# Minibinder design against a Blautia Hpt domain

The target is a histidine phosphotransfer (Hpt) domain from Blautia. Its binding site is a mostly helical surface where hydrophobic side chains lie among charged and polar ones.

Target sequence: MTIEQCYSAIESNYEEVLGRFAGNKMLVEKFARKFLDDPSYQTLVETMDKADYEEAFRAAHTLKGVCANLGFTQMFKVSSDLTEELRGGNPDAAKLPEMLEKVSSEYKKTVDAINCVNE

Starting minibinder, 67 residues: SSFMEREMAKAGRKYLAMALRAGKEKKGGYKARARKYLVEAVSALRMANAYSDEDEEIYQETMRLIQ

Structure prediction before any mutation:
Amino acid sequence: MTIEQCYSAIESNYEEVLGRFAGNKMLVEKFARKFLDDPSYQTLVETMDKADYEEAFRAAHTLKGVCANLGFTQMFKVSSDLTEELRGGNPDAAKLPEMLEKVSSEYKKTVDAINCVNE
Amino acid sequence: SSFMEREMAKAGRKYLAMALRAGKEKKGGYKARARKYLVEAVSALRMANAYSDEDEEIYQETMRLIQ
């Protein structure tokens, strides 16, 4: 699977992100692959498990920013929603399981797509 | 800064150093190679929100060397 097909598989706009990298396909692929090493998602899961919502907010906000830079449109959307719920440290705890599950679902989809890009 | 921002900044500064080195060494094809490295450096540093006045100085020195 090509990097362009990877972006299509996660419902994301490859041409938009390519423009941000000055048309350099290799840089897009390099940093998309480097996302596999980004700790933000795992930190989010761990801090949510501890109900440490101040640190969960920071992790969600970081993940959202990474998704914006890399053009992961769907994960950006769901991580943004979770970031706003966590902002201020007093989230509605009843909403959090579903919101985190949406982030986890898009994360898995994105990681699976990146792992299928040609080696 | 995030892990990804730090990785982008690290890569960008590496490309910037490679561009300057290409401009100083002047081996075959150095002008095209330095220009490519400069584009890659600026893209990564701006994405990382890390492009500094020092980076700009290195960019301009490289451009003078390969003009």

On the target, Phe21, Leu27, Phe31, Phe35, Val66 and Leu70 make up the hydrophobic part of the site, alongside Arg20, Asn24, Lys30, Lys34, Asp37, Asp38 and Asn69. The binder faces them with helices 1 and 2.

All structures and binding changes here come from a computational model, not from measurement. Each step mutates the parent sequence, meaning the best binder so far.

## Step 1: Met8Leu

The Met8Leu variant has far lower predicted affinity than the parent sequence. Met8, in helix 1, rests against target Phe31, and with leucine the model finds no reliable binding arrangement. Both residues are hydrophobic, so the shorter, branched shape may be the problem.

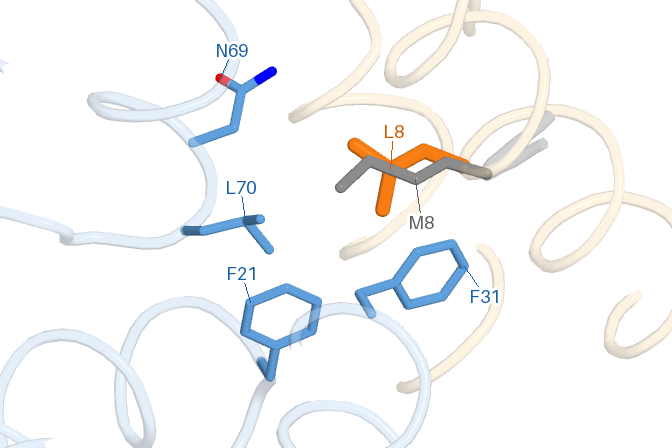
Met8Leu, with the old side chain in gray, the new one in orange, and target Phe21, Phe31, Asn69 and Leu70 in blue. These views use one predicted model apiece and draw its polar contacts as dashes; the text counts only contacts that most of the models share.

## Step 2: Glu40Gly

According to the structural model, Glu40Gly increases binding to the target. Glu40, in helix 2, hydrogen-bonds to target Asn24, whereas glycine only grazes target Asn24 and Leu27. The contacts do not explain why giving up this bond helps. Gly40 is carried forward.

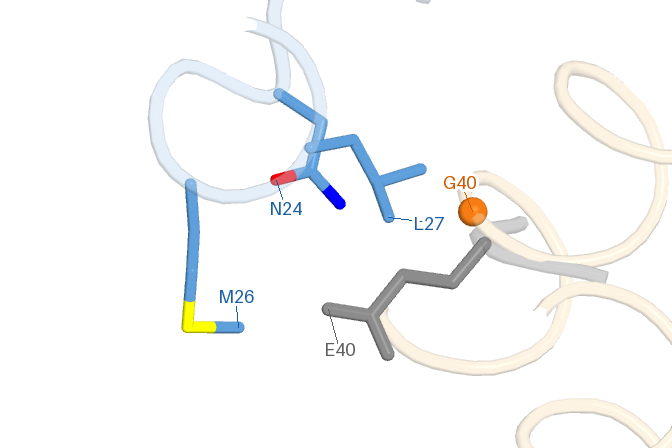
Glu40Gly beside target Asn24, Met26 and Leu27.

## Step 3: Glu7Arg/Gly40Ile

Once Glu7Arg/Gly40Ile is made, the predicted interaction is severely undermined, and the binder cannot be placed with confidence. Glu7, in helix 1, forms a salt bridge with target Lys34, which arginine would be expected to repel. Isoleucine adds branched bulk near target Asn24 and Leu27. Either mutation, or both, could be responsible.

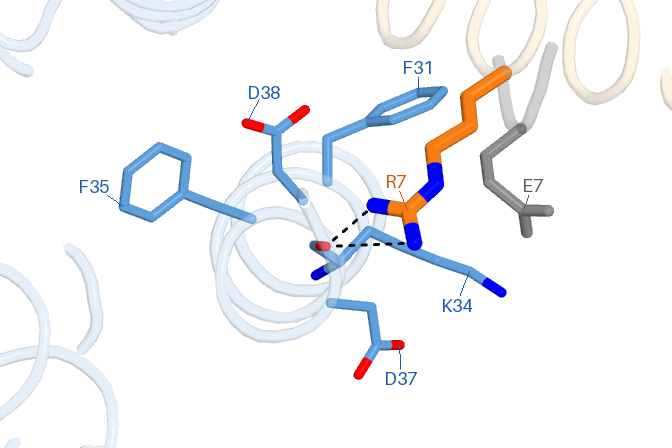
Glu7Arg with target Phe31, Lys34, Phe35, Asp37 and Asp38.

## Step 4: Ala44Glu

With Ala44Glu, the binder is expected to rank far below the parent sequence. Ala44, in helix 2, lightly touches target Phe31, and the variant yields no dependable complex. Burying a carboxylate against this hydrophobic surface probably carries a heavy desolvation cost.

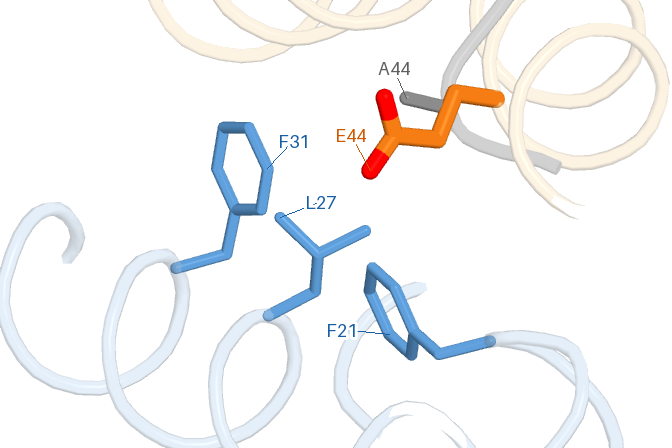
Ala44Glu facing target Phe21, Leu27 and Phe31.

## Step 5: Phe3Asn

Against the target, the Phe3Asn form is predicted to perform much worse than the parent sequence. Phe3, early in helix 1, lies across target Lys34, Asp37, Asp38 and Pro39. With asparagine the binder's placement becomes uncertain, plausibly because a small polar amide cannot replace the ring's broad packing surface.

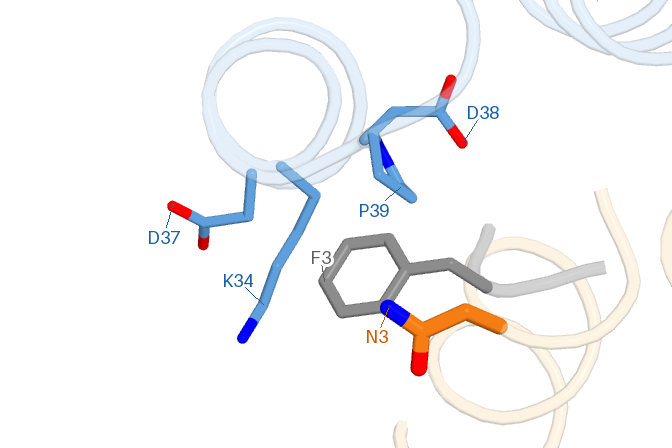
Phe3Asn near target Lys34, Asp37, Asp38 and Pro39.

## Step 6: Ala11Ile

Introducing Ala11Ile leaves computed affinity about unchanged. Ala11, in helix 1, contacts target Phe31, and isoleucine reaches target Lys30 as well. Elsewhere, binder Val39 settles against target Ala22 while binder Phe3 loses target Lys34. There appears to be room for a larger side chain, but hydrophobic bulk brings no net benefit, and alanine stays.

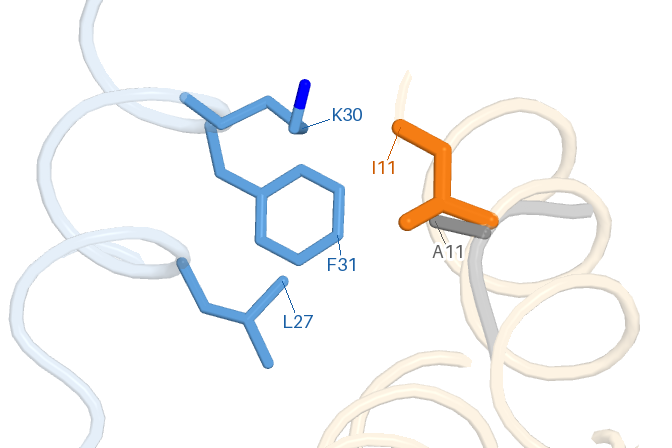
Ala11Ile with target Leu27, Lys30 and Phe31.

## Step 7: Ala11Glu

The Ala11Glu variant has higher predicted affinity than the parent sequence. Like isoleucine, glutamate lies against target Lys30 and Phe31, but it also forms a salt bridge with Lys30. That charge pairing is the likely source of the gain, even though binder Lys14 now sits near the same positive charge. Glu11 joins Gly40 in the parent sequence.

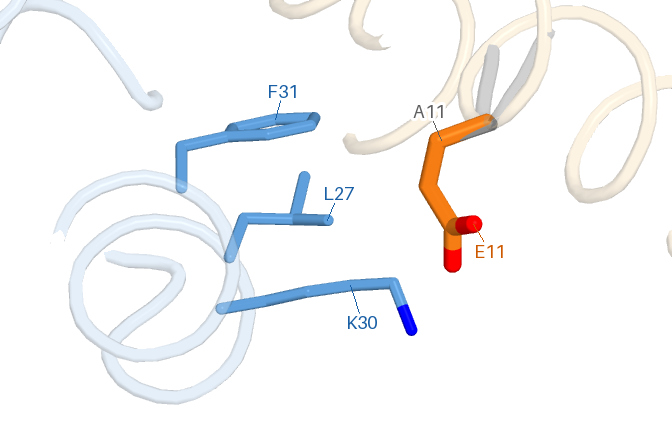
Ala11Glu with target Leu27, Lys30 and Phe31.

## Step 8: Met4Trp

According to the structural model, Met4Trp sharply decreases binding. In the parent sequence, Met4 of helix 1 nestles against target Lys34, Phe35 and Val66. Tryptophan trades Phe35 for target Phe31 and Leu70, and binder Phe3 loses Lys34. Binder Val39 gains contact with target Ala22, and binder Ser43 hydrogen-bonds to the backbone of target Arg20. These scattered changes suggest that the bulky ring shifts the binder into a poorer fit.

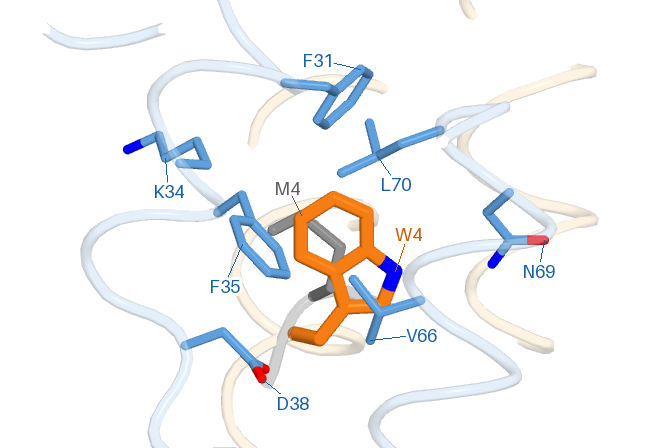
Met4Trp among target Phe31, Lys34, Phe35, Val66 and Leu70.

## Step 9: Ser43Gln

Once Ser43Gln is made, the modelled interaction is greatly weakened. Ser43, in helix 2, sits against target Phe21. Glutamine gives up that contact and only brushes target Arg20 and Ala22, while binder Glu11 picks up target Leu27. The longer side chain may fit poorly, though the contacts hardly account for so large a drop.

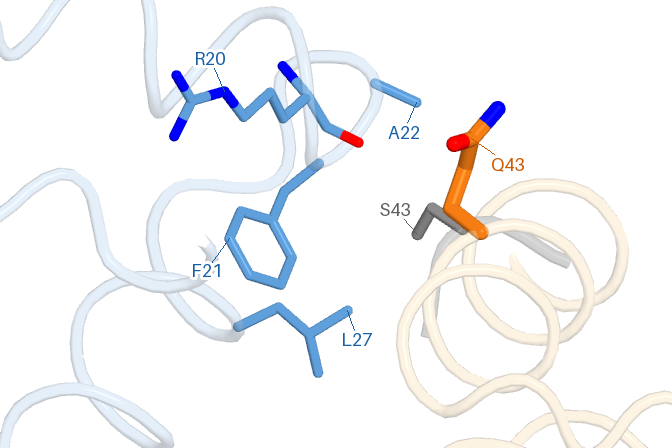
Ser43Gln near target Arg20, Phe21, Ala22 and Leu27.

## Step 10: Phe3Val/Met4Lys

With Phe3Val/Met4Lys, the binder is predicted to rank far below the parent sequence, and no trustworthy bound structure emerges. Valine removes the ring that covers target Lys34, Asp37, Asp38 and Pro39. Lysine puts a charge where methionine meets target Phe35 and Val66. Both are plausible liabilities, but their effects cannot be separated here.

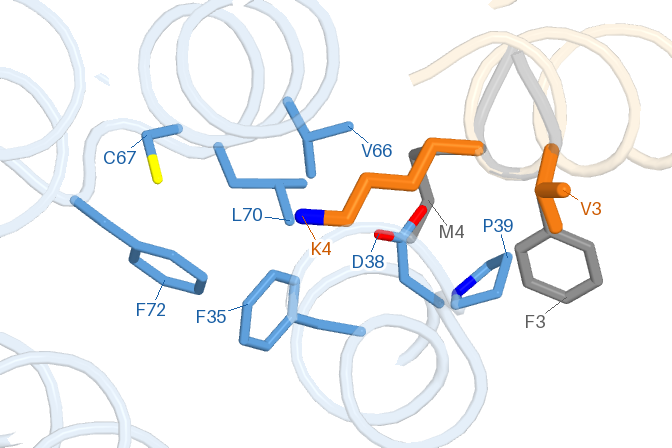
Phe3Val/Met4Lys laid onto the earlier design's pose, with target Phe35, Asp38, Pro39, Val66 and Leu70.

## Step 11: Glu11Pro

Against the target, the Glu11Pro form performs far worse than the parent sequence in the model. Proline cannot keep the salt bridge to target Lys30, and the variant has no reliable docking position. Since uncharged alanine and isoleucine are both tolerated here, proline probably does further damage by distorting helix 1.

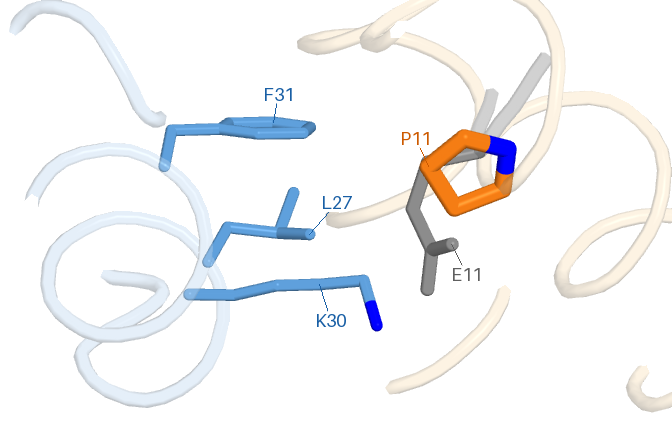
Glu11Pro beside target Leu27, Lys30 and Phe31.

## Step 12: Met8Lys

Introducing Met8Lys greatly decreases predicted affinity. Methionine leans on target Phe31, whereas the lysine variant gives no convincing complex. Lysine is also long and flexible, but its charged tip is presumably unwelcome on this hydrophobic patch.

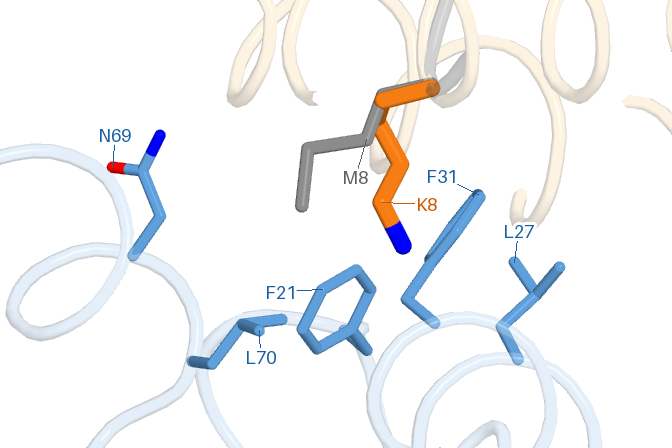
Met8Lys laid onto the earlier design's pose, with target Phe21, Leu27, Phe31, Asn69 and Leu70.

## Step 13: Met8Tyr

The Met8Tyr variant roughly matches the parent sequence in predicted affinity. Tyrosine keeps target Phe31 and adds target Leu70, while binder Glu11 gains target Leu27 and binder Phe3 loses target Lys34. Taken with leucine and lysine, this suggests that position 8 needs an uncharged side chain with enough reach. Methionine stays.

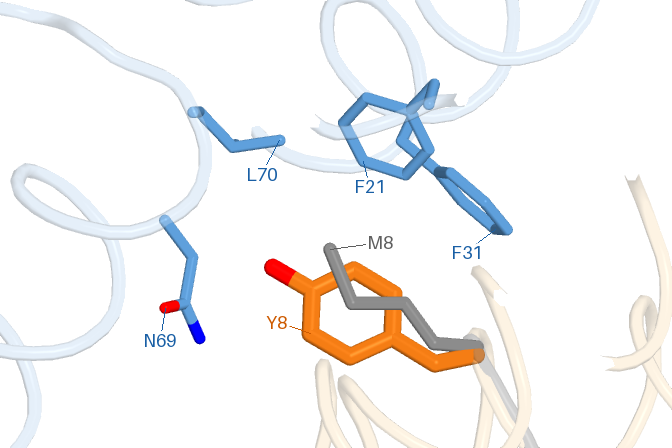
Met8Tyr with target Phe21, Phe31, Asn69 and Leu70.

## Step 14: Val39Ile

According to the structural model, Val39Ile leaves binding essentially unaffected. At this helix 2 position, both residues only skim target Ala22, so the extra carbon seems to find little to engage. Valine stays.

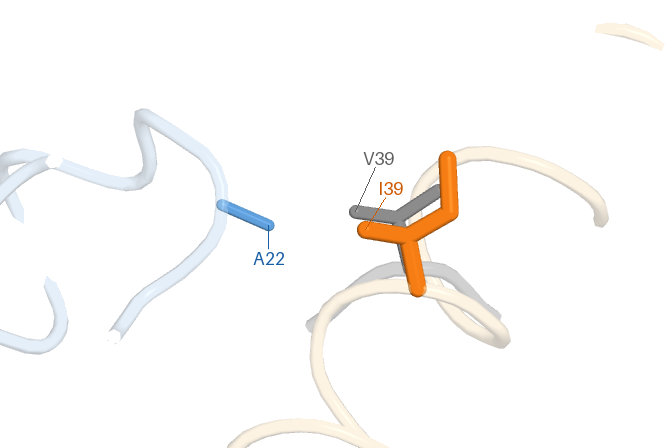
Val39Ile next to target Ala22.

## Step 15: Ala44Leu

Once Ala44Leu is made, the predicted interaction is strengthened. Alanine reaches only target Phe31, while leucine spans target Phe21, Leu27 and Phe31. It probably fills hydrophobic space, which also fits the poor result with glutamate.

Other contacts shift too. Binder Met8 gains target Phe21, and binder Met47 gains a backbone hydrogen bond to target Asn69. Binder Phe3, Lys14 and Ser43 part from target Lys34, Lys30 and Phe21, respectively. Leu44 is carried forward with Glu11 and Gly40.

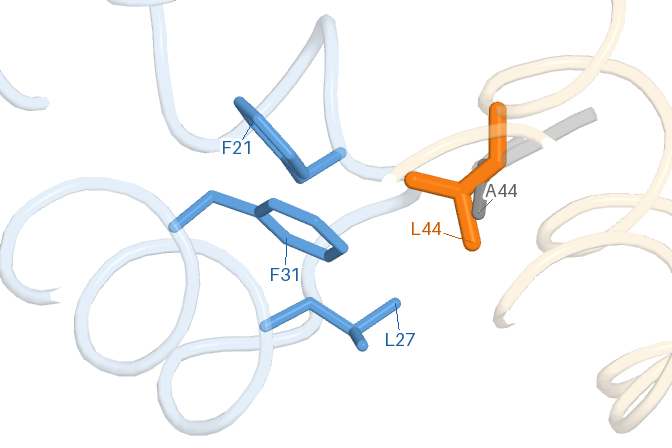
Ala44Leu facing target Phe21, Leu27 and Phe31.

## Step 16: Ser2Thr

With Ser2Thr, the binder is expected to rank alongside the parent sequence. Ser2, in the loop before helix 1, makes only glancing contact with target Thr62. Threonine sits more fully against it, but this peripheral contact appears to matter little, and serine stays.

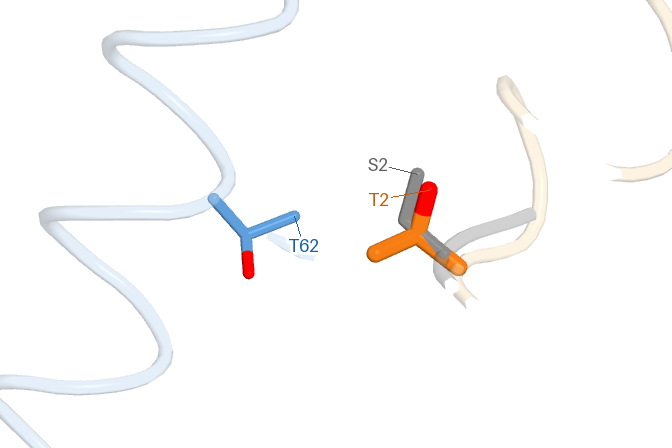
Ser2Thr next to target Thr62.

## Step 17: Lys36Gln/Gly40Glu

Against the target, the Lys36Gln/Gly40Glu form is predicted to perform better than the parent sequence. In helix 2, Lys36 has no lasting contact with the target, and Gly40 scarcely reaches target Ala22. Gln36 now hydrogen-bonds to the Ala22 backbone, while Glu40 lies against target Ala22, Asn24 and Leu27 and hydrogen-bonds to Asn24. Binder Lys14 again approaches target Lys30.

Both mutations are kept, restoring the glutamate whose removal helps in step 2. Gln36 may supply the gain, or glutamate may fit better in its new surroundings, but no variant separates the two.

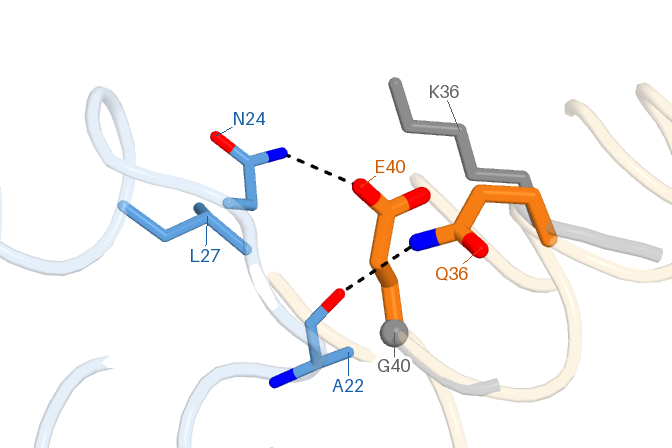
Lys36Gln/Gly40Glu with target Ala22, Asn24 and Leu27.

## Step 18: Arg21Lys

Introducing Arg21Lys leaves predicted affinity about where it is. At this helix 1 position, neither residue makes a persistent contact with the target, and the positive charge is conserved. Arginine stays.

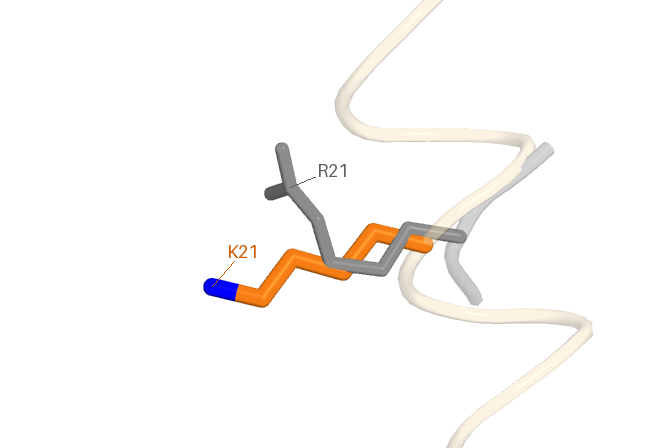
Arg21Lys on the binder, with no target residue close enough to be drawn.

## Step 19: Met47Leu

The Met47Leu variant is on a par with the parent sequence in computed affinity. Met47, in helix 2, contacts target Arg20, Phe21 and Asn69. Leucine loses Arg20 but keeps the other two and the backbone hydrogen bond to Asn69, suggesting that the Arg20 contact is dispensable. Methionine stays.

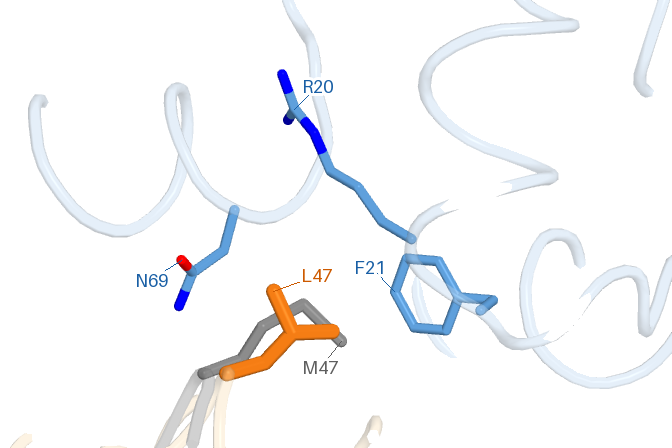
Met47Leu with target Arg20, Phe21 and Asn69.

## The best design

The best design overall comes from step 17 and is predicted to bind far better than the start. It carries Ala11Glu/Lys36Gln/Ala44Leu, with position 40 back at its original glutamate, and its interface is modelled with confidence.

Final sequence: SSFMEREMAKEGRKYLAMALRAGKEKKGGYKARARQYLVEAVSLLRMANAYSDEDEEIYQETMRLIQ

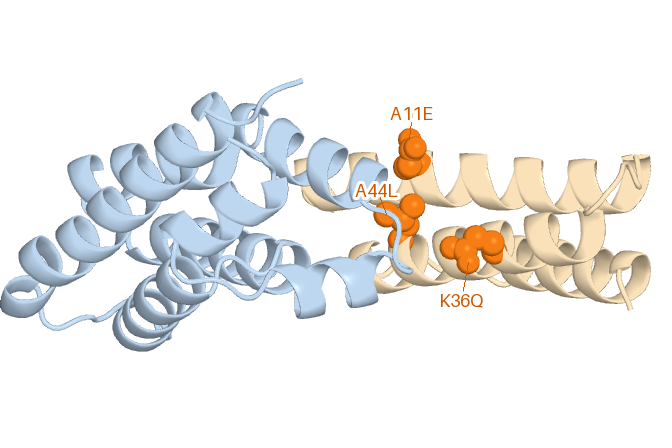
The whole final complex, with the target in pale blue, the binder in pale orange and the side chains that differ from the start as orange spheres.

## What this target wants from a binder

The predictions favor well-fitted, uncharged side chains over target Phe21, Leu27 and Phe31. On the binder, that means leucine at 44, methionine or tyrosine at 8, and methionine or leucine at 47, with Tyr15 also touching this patch. Early in helix 1, they favor keeping binder Phe3 over target Asp37 to Pro39, and binder Met4 against target Phe35 and Val66.

Around this core, the favored design pairs binder Glu11 with target Lys30 and binder Glu7 with target Lys34. Binder Gln36 and Glu40, favored as a pair, hydrogen-bond to the target loop at Ala22 and Asn24. Conservative mutations at binder positions 2, 21 and 39 make little predicted difference.

The predictions argue against charges on the hydrophobic patch (Met8Lys, Ala44Glu), proline within helix 1, a small polar residue at 3, and the added bulk of Met4Trp or Ser43Gln. Shape appears to matter along with hydrophobicity, since even Met8Leu carries a large predicted cost.